The target is a capsid protein from an unidentified source.

Target sequence: MPRRYCRYYTRPRAPRRKYETNRNFIGLLTNASTQTQQQIVAPSPLPGVRKLKHLRLQLALTGAKNETGQAIGDYQLVIPWALVYVPQGESPGLMNLTTVSSPFYQPANQVLASGVYDPSDGGGFGARVPFSKNLNSGDRVFLIATIIPGVGASGVTATLQGMCTYFIAY

Starting minibinder sequence: HDDDEDEEARYRLMERFMDQMFATALSGSQEAYDRFIESLDEDMMELYREYMGDPKMRQMFLDIMRRNQ

Predicted structure:
Amino acid sequence: MPRRYCRYYTRPRAPRRKYETNRNFIGLLTNASTQTQQQIVAPSPLPGVRKLKHLRLQLALTGAKNETGQAIGDYQLVIPWALVYVPQGESPGLMNLTTVSSPFYQPANQVLASGVYDPSDGGGFGARVPFSKNLNSGDRVFLIATIIPGVGASGVTATLQGMCTYFIAY
Amino acid sequence: HDDDEDEEARYRLMERFMDQMFATALSGSQEAYDRFIESLDEDMMELYREYMGDPKMRQMFLDIMRRNQ
């Protein structure tokens, strides 16, 4: 038998979200012939809106190979990259800087961070996204990268490694 | 207690750790690595154990360091 009770309702307090920290290895193989990508934040199997905060990325070149798979020691590479919010049903888009017929990005997407990495300038590259982002259950975040074709870069494959961290509340 | 302050402190701690760890790896220097380890307080050492306990993270660190020697 259900109990009845009556209480004057005040407006209920909004539930506070608890943020969990995620730490992910990144390993991305990129080249001049195609854009490559890695999913940084996956779609959720649960319905609802997730809040993403403090997304941070740190990467470096760890290896490069020529067309025949031989390791290259002298890296004169130009590696454009972007961190992209991709709404459900969309793709990360293309970062093909070698053709005018390909769209650089999809209009529904948001570039969270981008740059051009030159390993010869030393070190690595990274991003800090200073704002939070609401993610519907099917929304994703991708890292995309390529190599600009140039003198000595034809057929080169570069390995980028690093880590990504972010806070997320479901 | 103020959960927002605790969250921000955790973020700043993680940010400092990631910056120092990645800079150490990019240096390719055993001396820089030794100084990094000596500089870790209790909170940073806990993060170090979590990250370097993961074989992929450990191998990544070594690969970056080796390449920059």
């Amino acid at each position: 038998m259900p109990r009845r009770y009556c209480r004057y309702y005040t407006r209920p307090r909004a539930p506070r979200r608890k943020y969990e920290t995620n730490r992910n290895f990144i390993g991305l193989l990129t080249n001049a012939s195609t854009q490559t990508q890695q999913q940084i934040v996956a779609p959720s199997p649960l319905p609802g809106v997730r809040k993403l905060k403090h997304l941070r990325l740190q990467l470096a070149l760890t290896g490069a190979k020529n067309e025949t798979g031989q390791a290259i020691g002298d890296y004169q590479l130009v590696i454009p990259w972007a961190l992209v919010y991709v709404p459900q049903g969309e793709s990360p888009g293309l970062m093909n800087l070698t053709t005018v017929s390909s769209p650089f990005y999809q209009p529904a997407n948001q570039v969270l961070a981008s740059g051009v990495y030159d390993p010869s300038d030393g070190g690595g590259f990274g991003a800090r996204v200073p704002f939070s982002k609401n993610l519907n259950s099917g929304d994703r975040v991708f890292l995309i990268a390529t190599i600009i074709p140039g003198v000595g870069a034809s057929g080169v494959t570069a390995t980028l490694q690093g880590m990504c961290t972010y806070f997320i509340a479901y | 207690h103020d959960d927002d302050e605790d969250e921000e402190a955790r973020y700043r701690l993680m940010e400092r750790f990631m910056d120092q760890m990645f800079a150490t790896a990019l240096s390719g220097s055993q001396e820089a690595y030794d100084r990094f380890i000596e500089s870790l307080d209790e909170d940073m050492m806990e993060l170090y154990r979590e990250y370097m306990g993961d074989p992929k993270m450990r191998q990544m660190f070594l690969d970056i360091m080796r390449r920059n020697q």

All structures and binding effects described here are computed estimates that only experiments could confirm.

The first variant combines two swaps in the binder, F22D and I64Y. F22, on helix 1, lies against the target's Q58, L59 and G162, while I64, on helix 4, meets the target's A60. The variant shows greatly reduced predicted binding, and the starting design remains the parent sequence. No reliable bound arrangement emerges. Placing a carboxylate where an aromatic ring covered the target's strands is probably costly, although the bulkier tyrosine may also interfere.

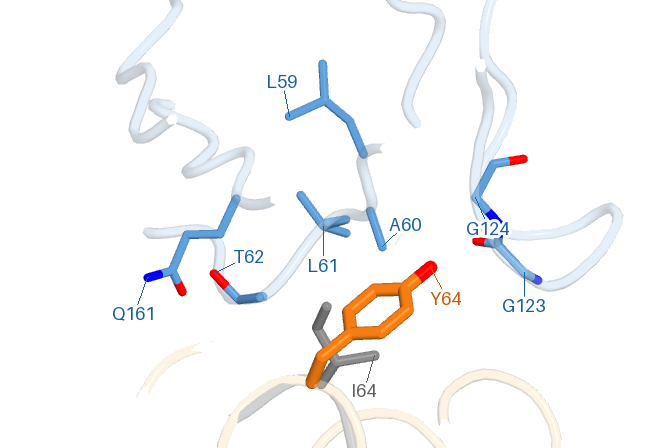
I64Y overlaid on the parent's pose near target A60, L61 and T62, with the old side chain gray, the new one orange and target residues blue. In every panel, a dashed line is a polar contact in that particular model; only those that persist from model to model count as bonds in the text.

E15A and D19W replace two acids on helix 1. E15 forms salt bridges with target R56 and R128, and D19 pairs with R56 and hydrogen-bonds to target Q58. Predicted binding after these swaps is sharply reduced. The binder can no longer be placed with confidence, plausibly because neither alanine nor tryptophan can balance the arginines' charge.

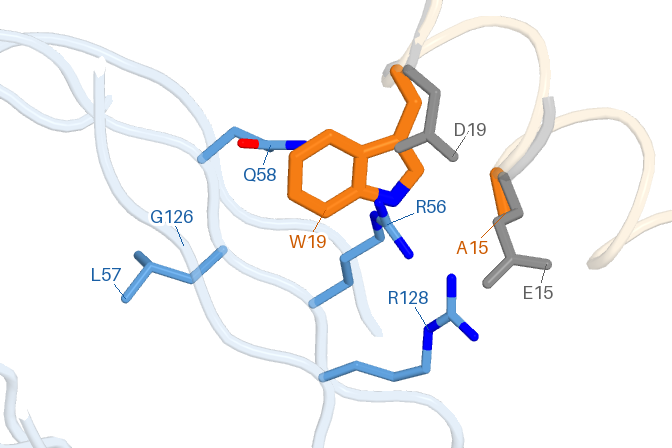
E15A and D19W overlaid on the parent's pose, beside target R56, Q58 and R128.

D2H changes a binder residue with no lasting target contact, and M21F changes one on helix 1 that rests against target M163. Predicted affinity improves, and both swaps enter the parent sequence. H2 stays free of the target and F21 keeps the same partner, so the contacts alone do not explain the gain. A rigid ring may cover the methionine better than a flexible chain does.

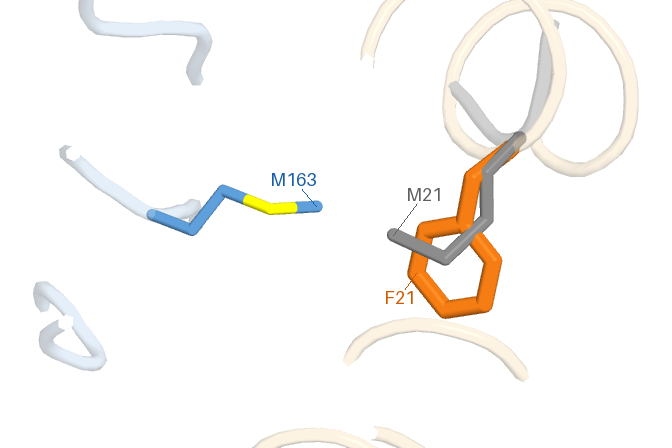
M21F beside target M163.

The next variant carries E50R and N68T. E50, on helix 3, forms a salt bridge with target R23, whereas N68, on helix 4, only grazes target G122 and G123. The mutant is expected to bind less avidly than the parent sequence. R50 hardly reaches R23, and T68 has no persistent partner. Turning an attractive charge pair into a repulsive one is the likeliest cause.

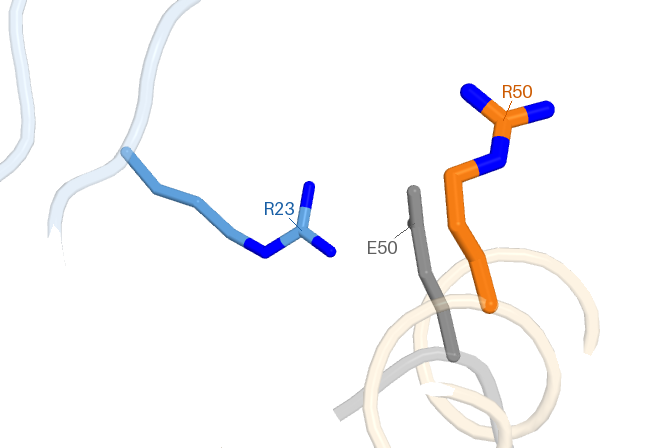
E50R beside target R23.

E15D shortens the acid paired with target R56 and R128, and M60F replaces a helix 4 methionine lying across target F25, Q161, G162 and M163. The predicted consequence is that binding worsens. D15 retains both salt bridges, while F60 gains target T62 and loses M163. The ring may follow this surface less well than methionine, though the shorter acid could also contribute.

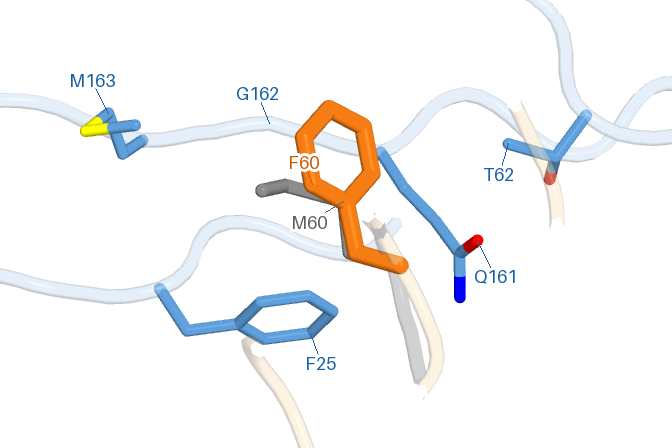
M60F among target F25, T62, Q161, G162 and M163.

F22R comes together with E50D. In the parent sequence, F22 covers target Q58, L59, A60 and M163, and E50 pairs with target R23. This variant shows far weaker predicted binding. With no dependable bound structure, its contacts cannot be read. As with F22D, a charge replaces the ring, which suggests that this site favors a nonpolar side chain over a charge of either sign.

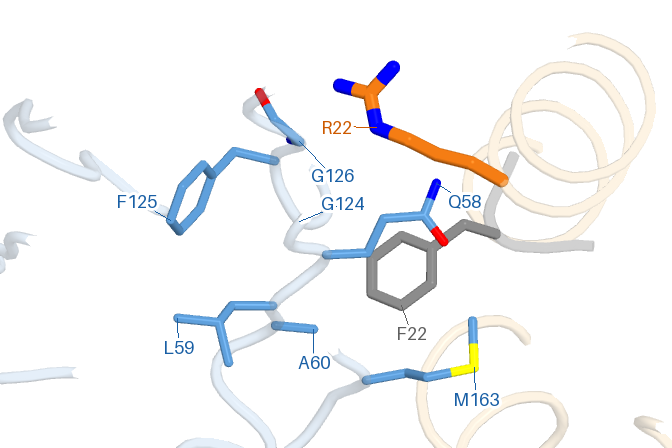
F22R near target Q58, L59, A60 and M163.

E8A removes a helix 1 acid that has no regular target partner, and M60L alters the methionine spanning target F25 and Q161 through M163. Modelled binding after the pair is greatly reduced. L60 keeps only Q161 and G162, the binder shifts, and helix 1 loses contacts, including that of F22 with target A60. Together with M60F, this suggests that methionine's long, unbranched shape matters beyond its hydrophobicity.

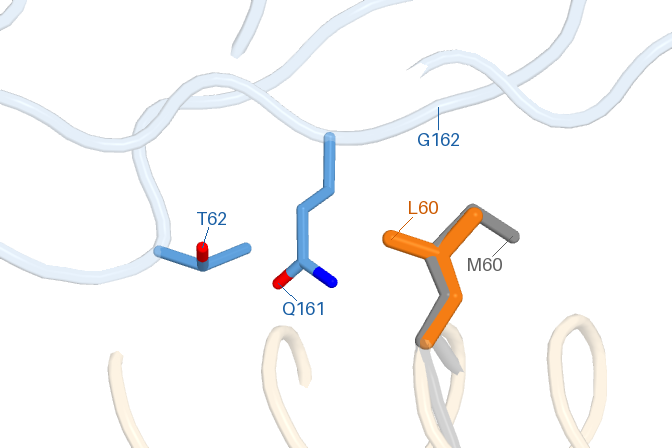
M60L near target T62, Q161 and G162, with the parent binder overlaid on the variant's pose.

L26Q replaces a helix 1 leucine resting on G123 in a target loop, and R67V replaces a helix 4 arginine lying against target T62. Predicted affinity falls steeply. Q26 merely brushes the loop and target Q58, while V67 still meets T62. Farther away, binder E7 loses its contacts with target Y19 and K53. Poorer nonpolar contact at one end of helix 1 may unsettle the other, but the two swaps cannot be separated.

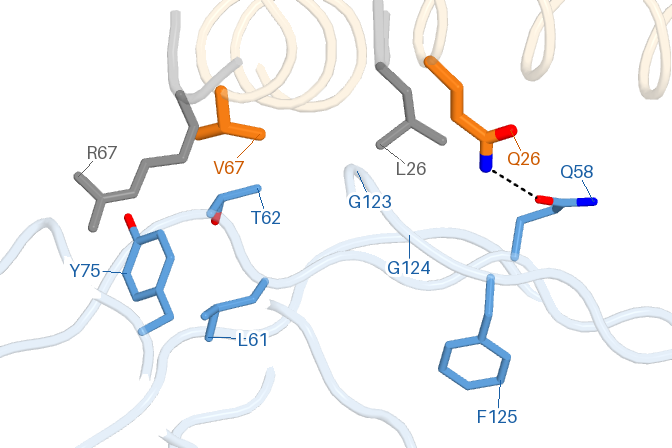
L26Q and R67V with target Q58, T62, G123, G124 and F125.

M14S and M18D replace two methionines on helix 1. M14 touches target T165, and M18 lies among target R56, Q58, M163 and T165. The mutant is predicted to bind more avidly than the parent sequence, and both swaps are carried forward. S14 hydrogen-bonds to target R23. D18 keeps contact with M163, hydrogen-bonds to T165 and forms a salt bridge with R56, as binder E15 gives up its own bridge to that arginine. This patch of arginines and threonine appears to suit short polar partners, although neither swap can be credited alone.

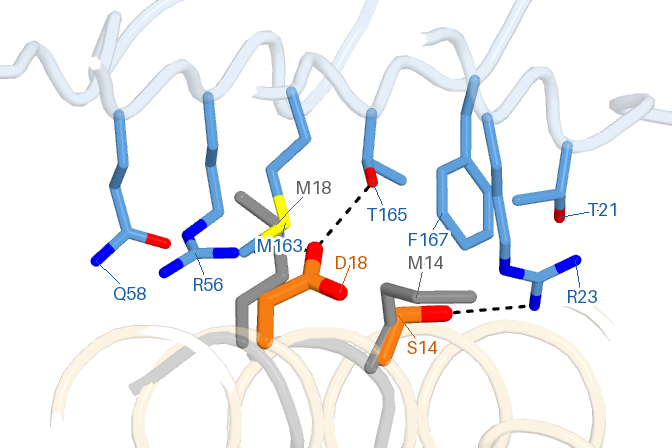
M14S and M18D with target R23, R56, M163 and T165.

D4V removes a binder acid paired with target R16, and F21W enlarges the ring against target M163. The computed result is much worse binding. V4 has no stable contact. W21 still meets M163, but binder F22 loses that residue and binder D18 loses its hydrogen bond to target T165. Both the missing salt bridge and crowding by the indole are plausible causes.

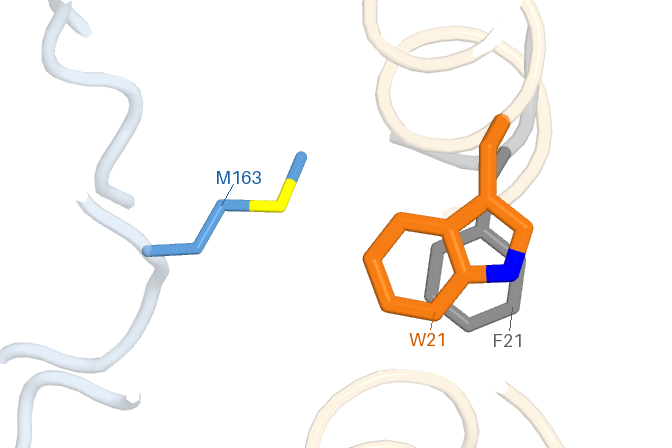
F21W beside target M163.

In the variant with E15R and L47F, the original glutamate lies against target R56 and pairs with R128, while the helix 3 leucine touches target R23. The variant shows strongly reduced predicted binding. R15 brings a positive charge close to R128, and F47 makes only glancing contact with R23. Repulsion in place of a salt bridge probably accounts for much of the loss.

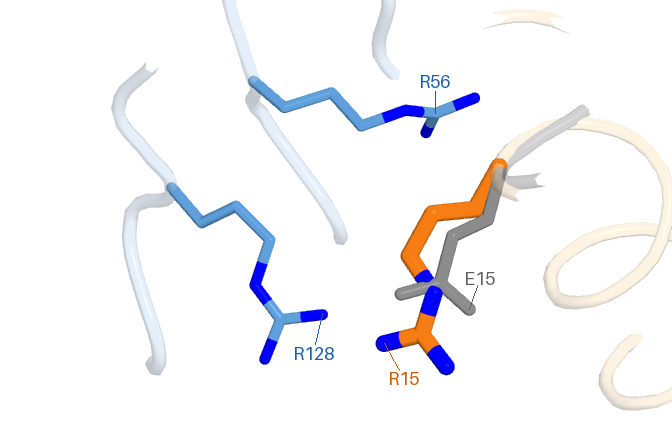
E15R beside target R56 and R128.

L13R changes a binder residue without sustained target contact, and S14M restores methionine in place of the serine bonded to target R23. Predicted binding after these swaps is reduced. R13 finds no partner, while M14 touches target T21, R23 and F167 but lacks the hydrogen bond. A well-placed hydroxyl may be worth more here than broader contact, though R13 also adds positive charge to a binder facing a basic target.

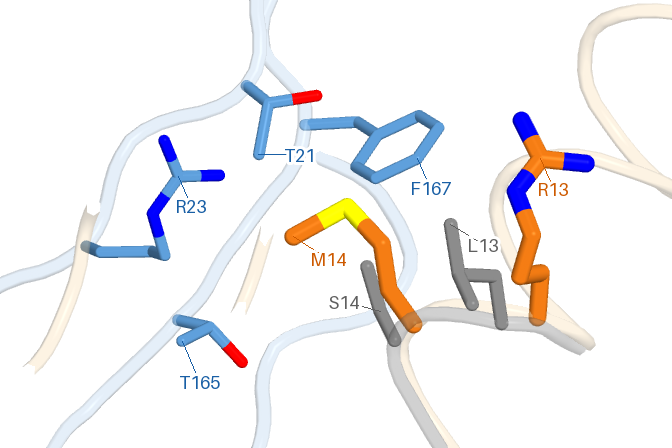
L13R and S14M with target T21, R23, T165 and F167.

S14R replaces the same serine, the partner of target R23, and R67P replaces the arginine lying along target L61 and T62. Computed affinity drops a long way. R14 touches target T21 but sits near the like charge of R23, P67 loses steady contact, and binder D18 no longer bridges to target R56. Charge repulsion and proline's tendency to disrupt a helix could both be responsible.

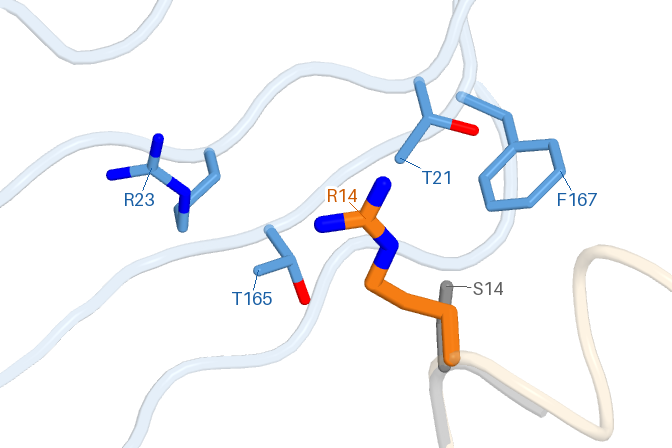
S14R near target T21, R23, T165 and F167.

Y11D and E15D put aspartates on successive turns of helix 1. Y11 lies against target H54, R56 and F167, and E15 contacts target R56 and bridges to R128. The mutant is expected to bind far less avidly than the parent sequence. D11 still touches H54 and F167, and D15 bridges to both arginines. Extra negative charge apparently cannot make up for the tyrosine's broad aromatic face.

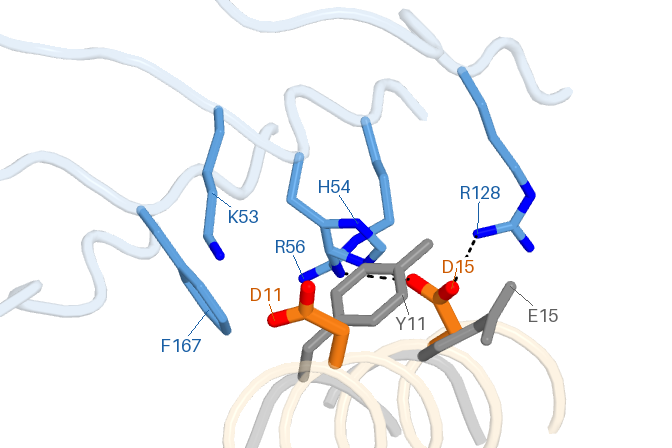
Y11D and E15D with target H54, R56, R128 and F167.

Y11H sets a smaller ring where tyrosine meets target H54, R56 and F167, and D19E lengthens the acid that bridges target R56 and R128. The modelled consequence is weaker binding. H11 hydrogen-bonds to H54 and R56 and still touches F167, while E19 pairs only with R128. The new hydrogen bonds seem not to repay the reduced ring surface and the lost salt bridge.

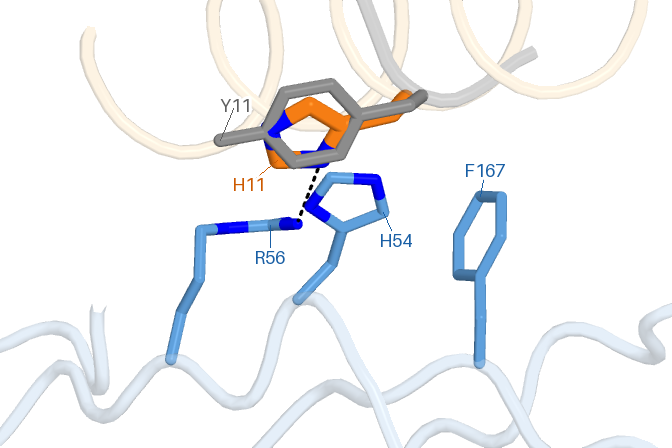
Y11H among target H54, R56 and F167.

D19Y replaces the acid shared by target R56 and R128, and L26H replaces the leucine on target G123. This variant shows much poorer predicted binding. H26 contacts target A60, G123 and G124 and hydrogen-bonds to the G124 backbone, but Y19 has no steady partner, and binder E15 loses its bridge to R128. Disruption of the charge network probably outweighs anything gained at the loop.

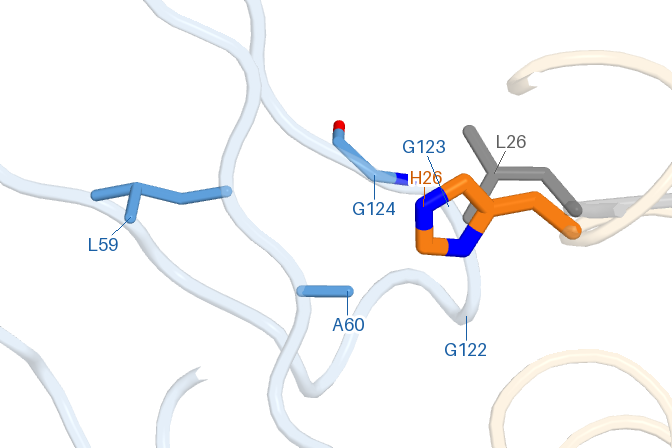
L26H near target A60, G123 and G124.

Y11R is paired with M57I. The tyrosine covers target H54, R56 and F167, and the helix 4 methionine contacts target F25 and M163. Predicted affinity is greatly reduced. R11 keeps H54 and F167 but approaches the positive charge of target R128, while I57 only skims its partners. The salt bridges from binder E7 to target K53 and from binder D18 to target R56 also disappear. Repulsion and the shorter reach of isoleucine may both contribute.

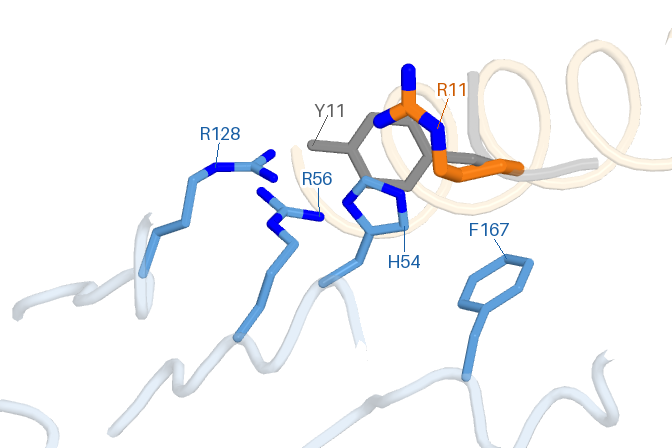
Y11R with target H54, R56, R128 and F167.

R10K and F22L both fall on helix 1. R10 hydrogen-bonds to the target's T21 and Y19 backbone and touches its F167, while F22 spans target Q58, L59, A60 and M163. The mutant is predicted to bind much less avidly than the parent sequence. K10 retains only F167, and L22 loses L59 and A60. Preserving charge and hydrophobicity seems insufficient, since lysine lacks arginine's spread of hydrogen-bond donors and leucine lacks the ring's breadth.

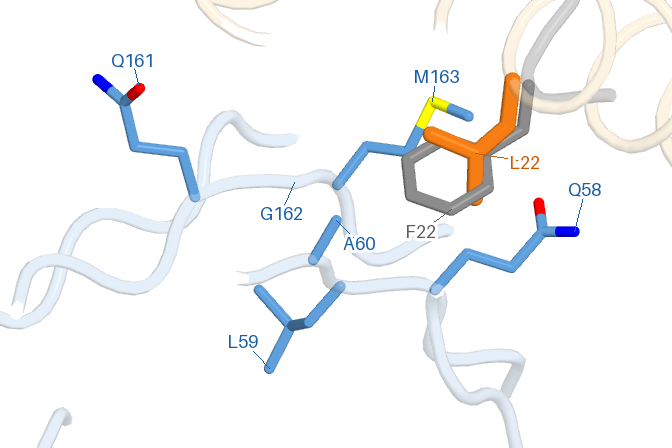
F22L near target Q58, L59, A60 and M163.

L26N changes the leucine against target G123, and K56F changes a helix 4 lysine against target F25. The predicted outcome is that binding worsens. Both contacts persist, and N26 adds a hydrogen bond to the backbone of target G124. However, binder D18 loses target M163 and T165, and binder F21 also parts from M163. As with L26H, a new bond at the loop accompanies losses in the middle of the interface, which may matter more.

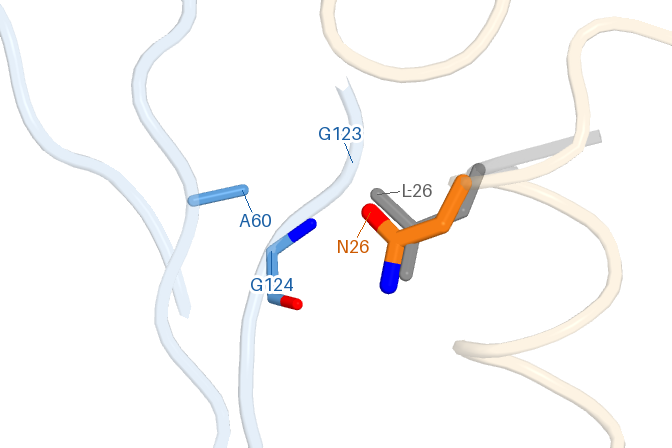
L26N near target A60, G123 and G124.

The best design overall carries D2H, M14S, M18D and M21F. It is predicted to bind far better than the starting design, and its interface is modelled with confidence.

Final sequence: HHDDEDEEARYRLSERFDDQFFATALSGSQEAYDRFIESLDEDMMELYREYMGDPKMRQMFLDIMRRNQ

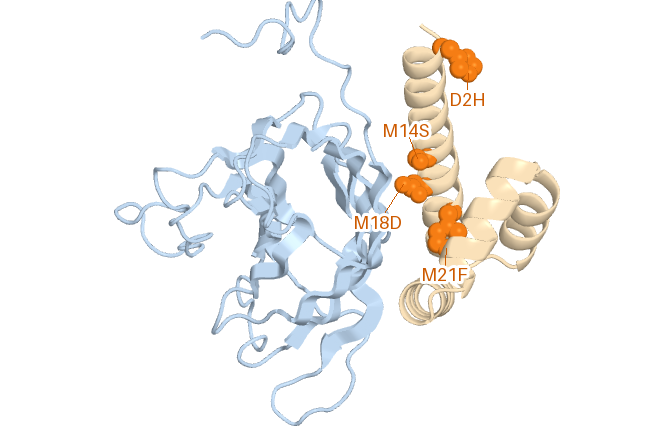
The final complex, with the target pale blue, the binder pale orange and the side chains changed by D2H, M14S, M18D and M21F as orange spheres.

The predictions favor a binder that meets this target's basic residues with acids and small polar groups. Binder E15, D18 and D19 surround target R56 and R128, binder S14 and E50 engage target R23, and binder D4 and E7 pair with target R16 and K53, respectively. Arginine has a place at binder position 10, where it hydrogen-bonds to target Y19 and T21.

The favored nonpolar contacts depend on shape. They come from tyrosine at binder position 11 against target H54 and F167, phenylalanine at 21 against target M163, and phenylalanine at 22 across target Q58 to A60. Leucine at binder position 26 meets the target's glycine-rich loop, and flexible methionines at 57 and 60 reach target F25 and M163.

The predictions disfavor positive charge at binder positions 11, 14, 15 and 50, any charge at 22, loss of the acids facing the arginines, and branched replacements for the helix 4 methionines. They also give no net reward for new hydrogen bonds at the rim when central contacts are lost. Because every variant carries two swaps, these preferences are inferences, firmest where several variants agree.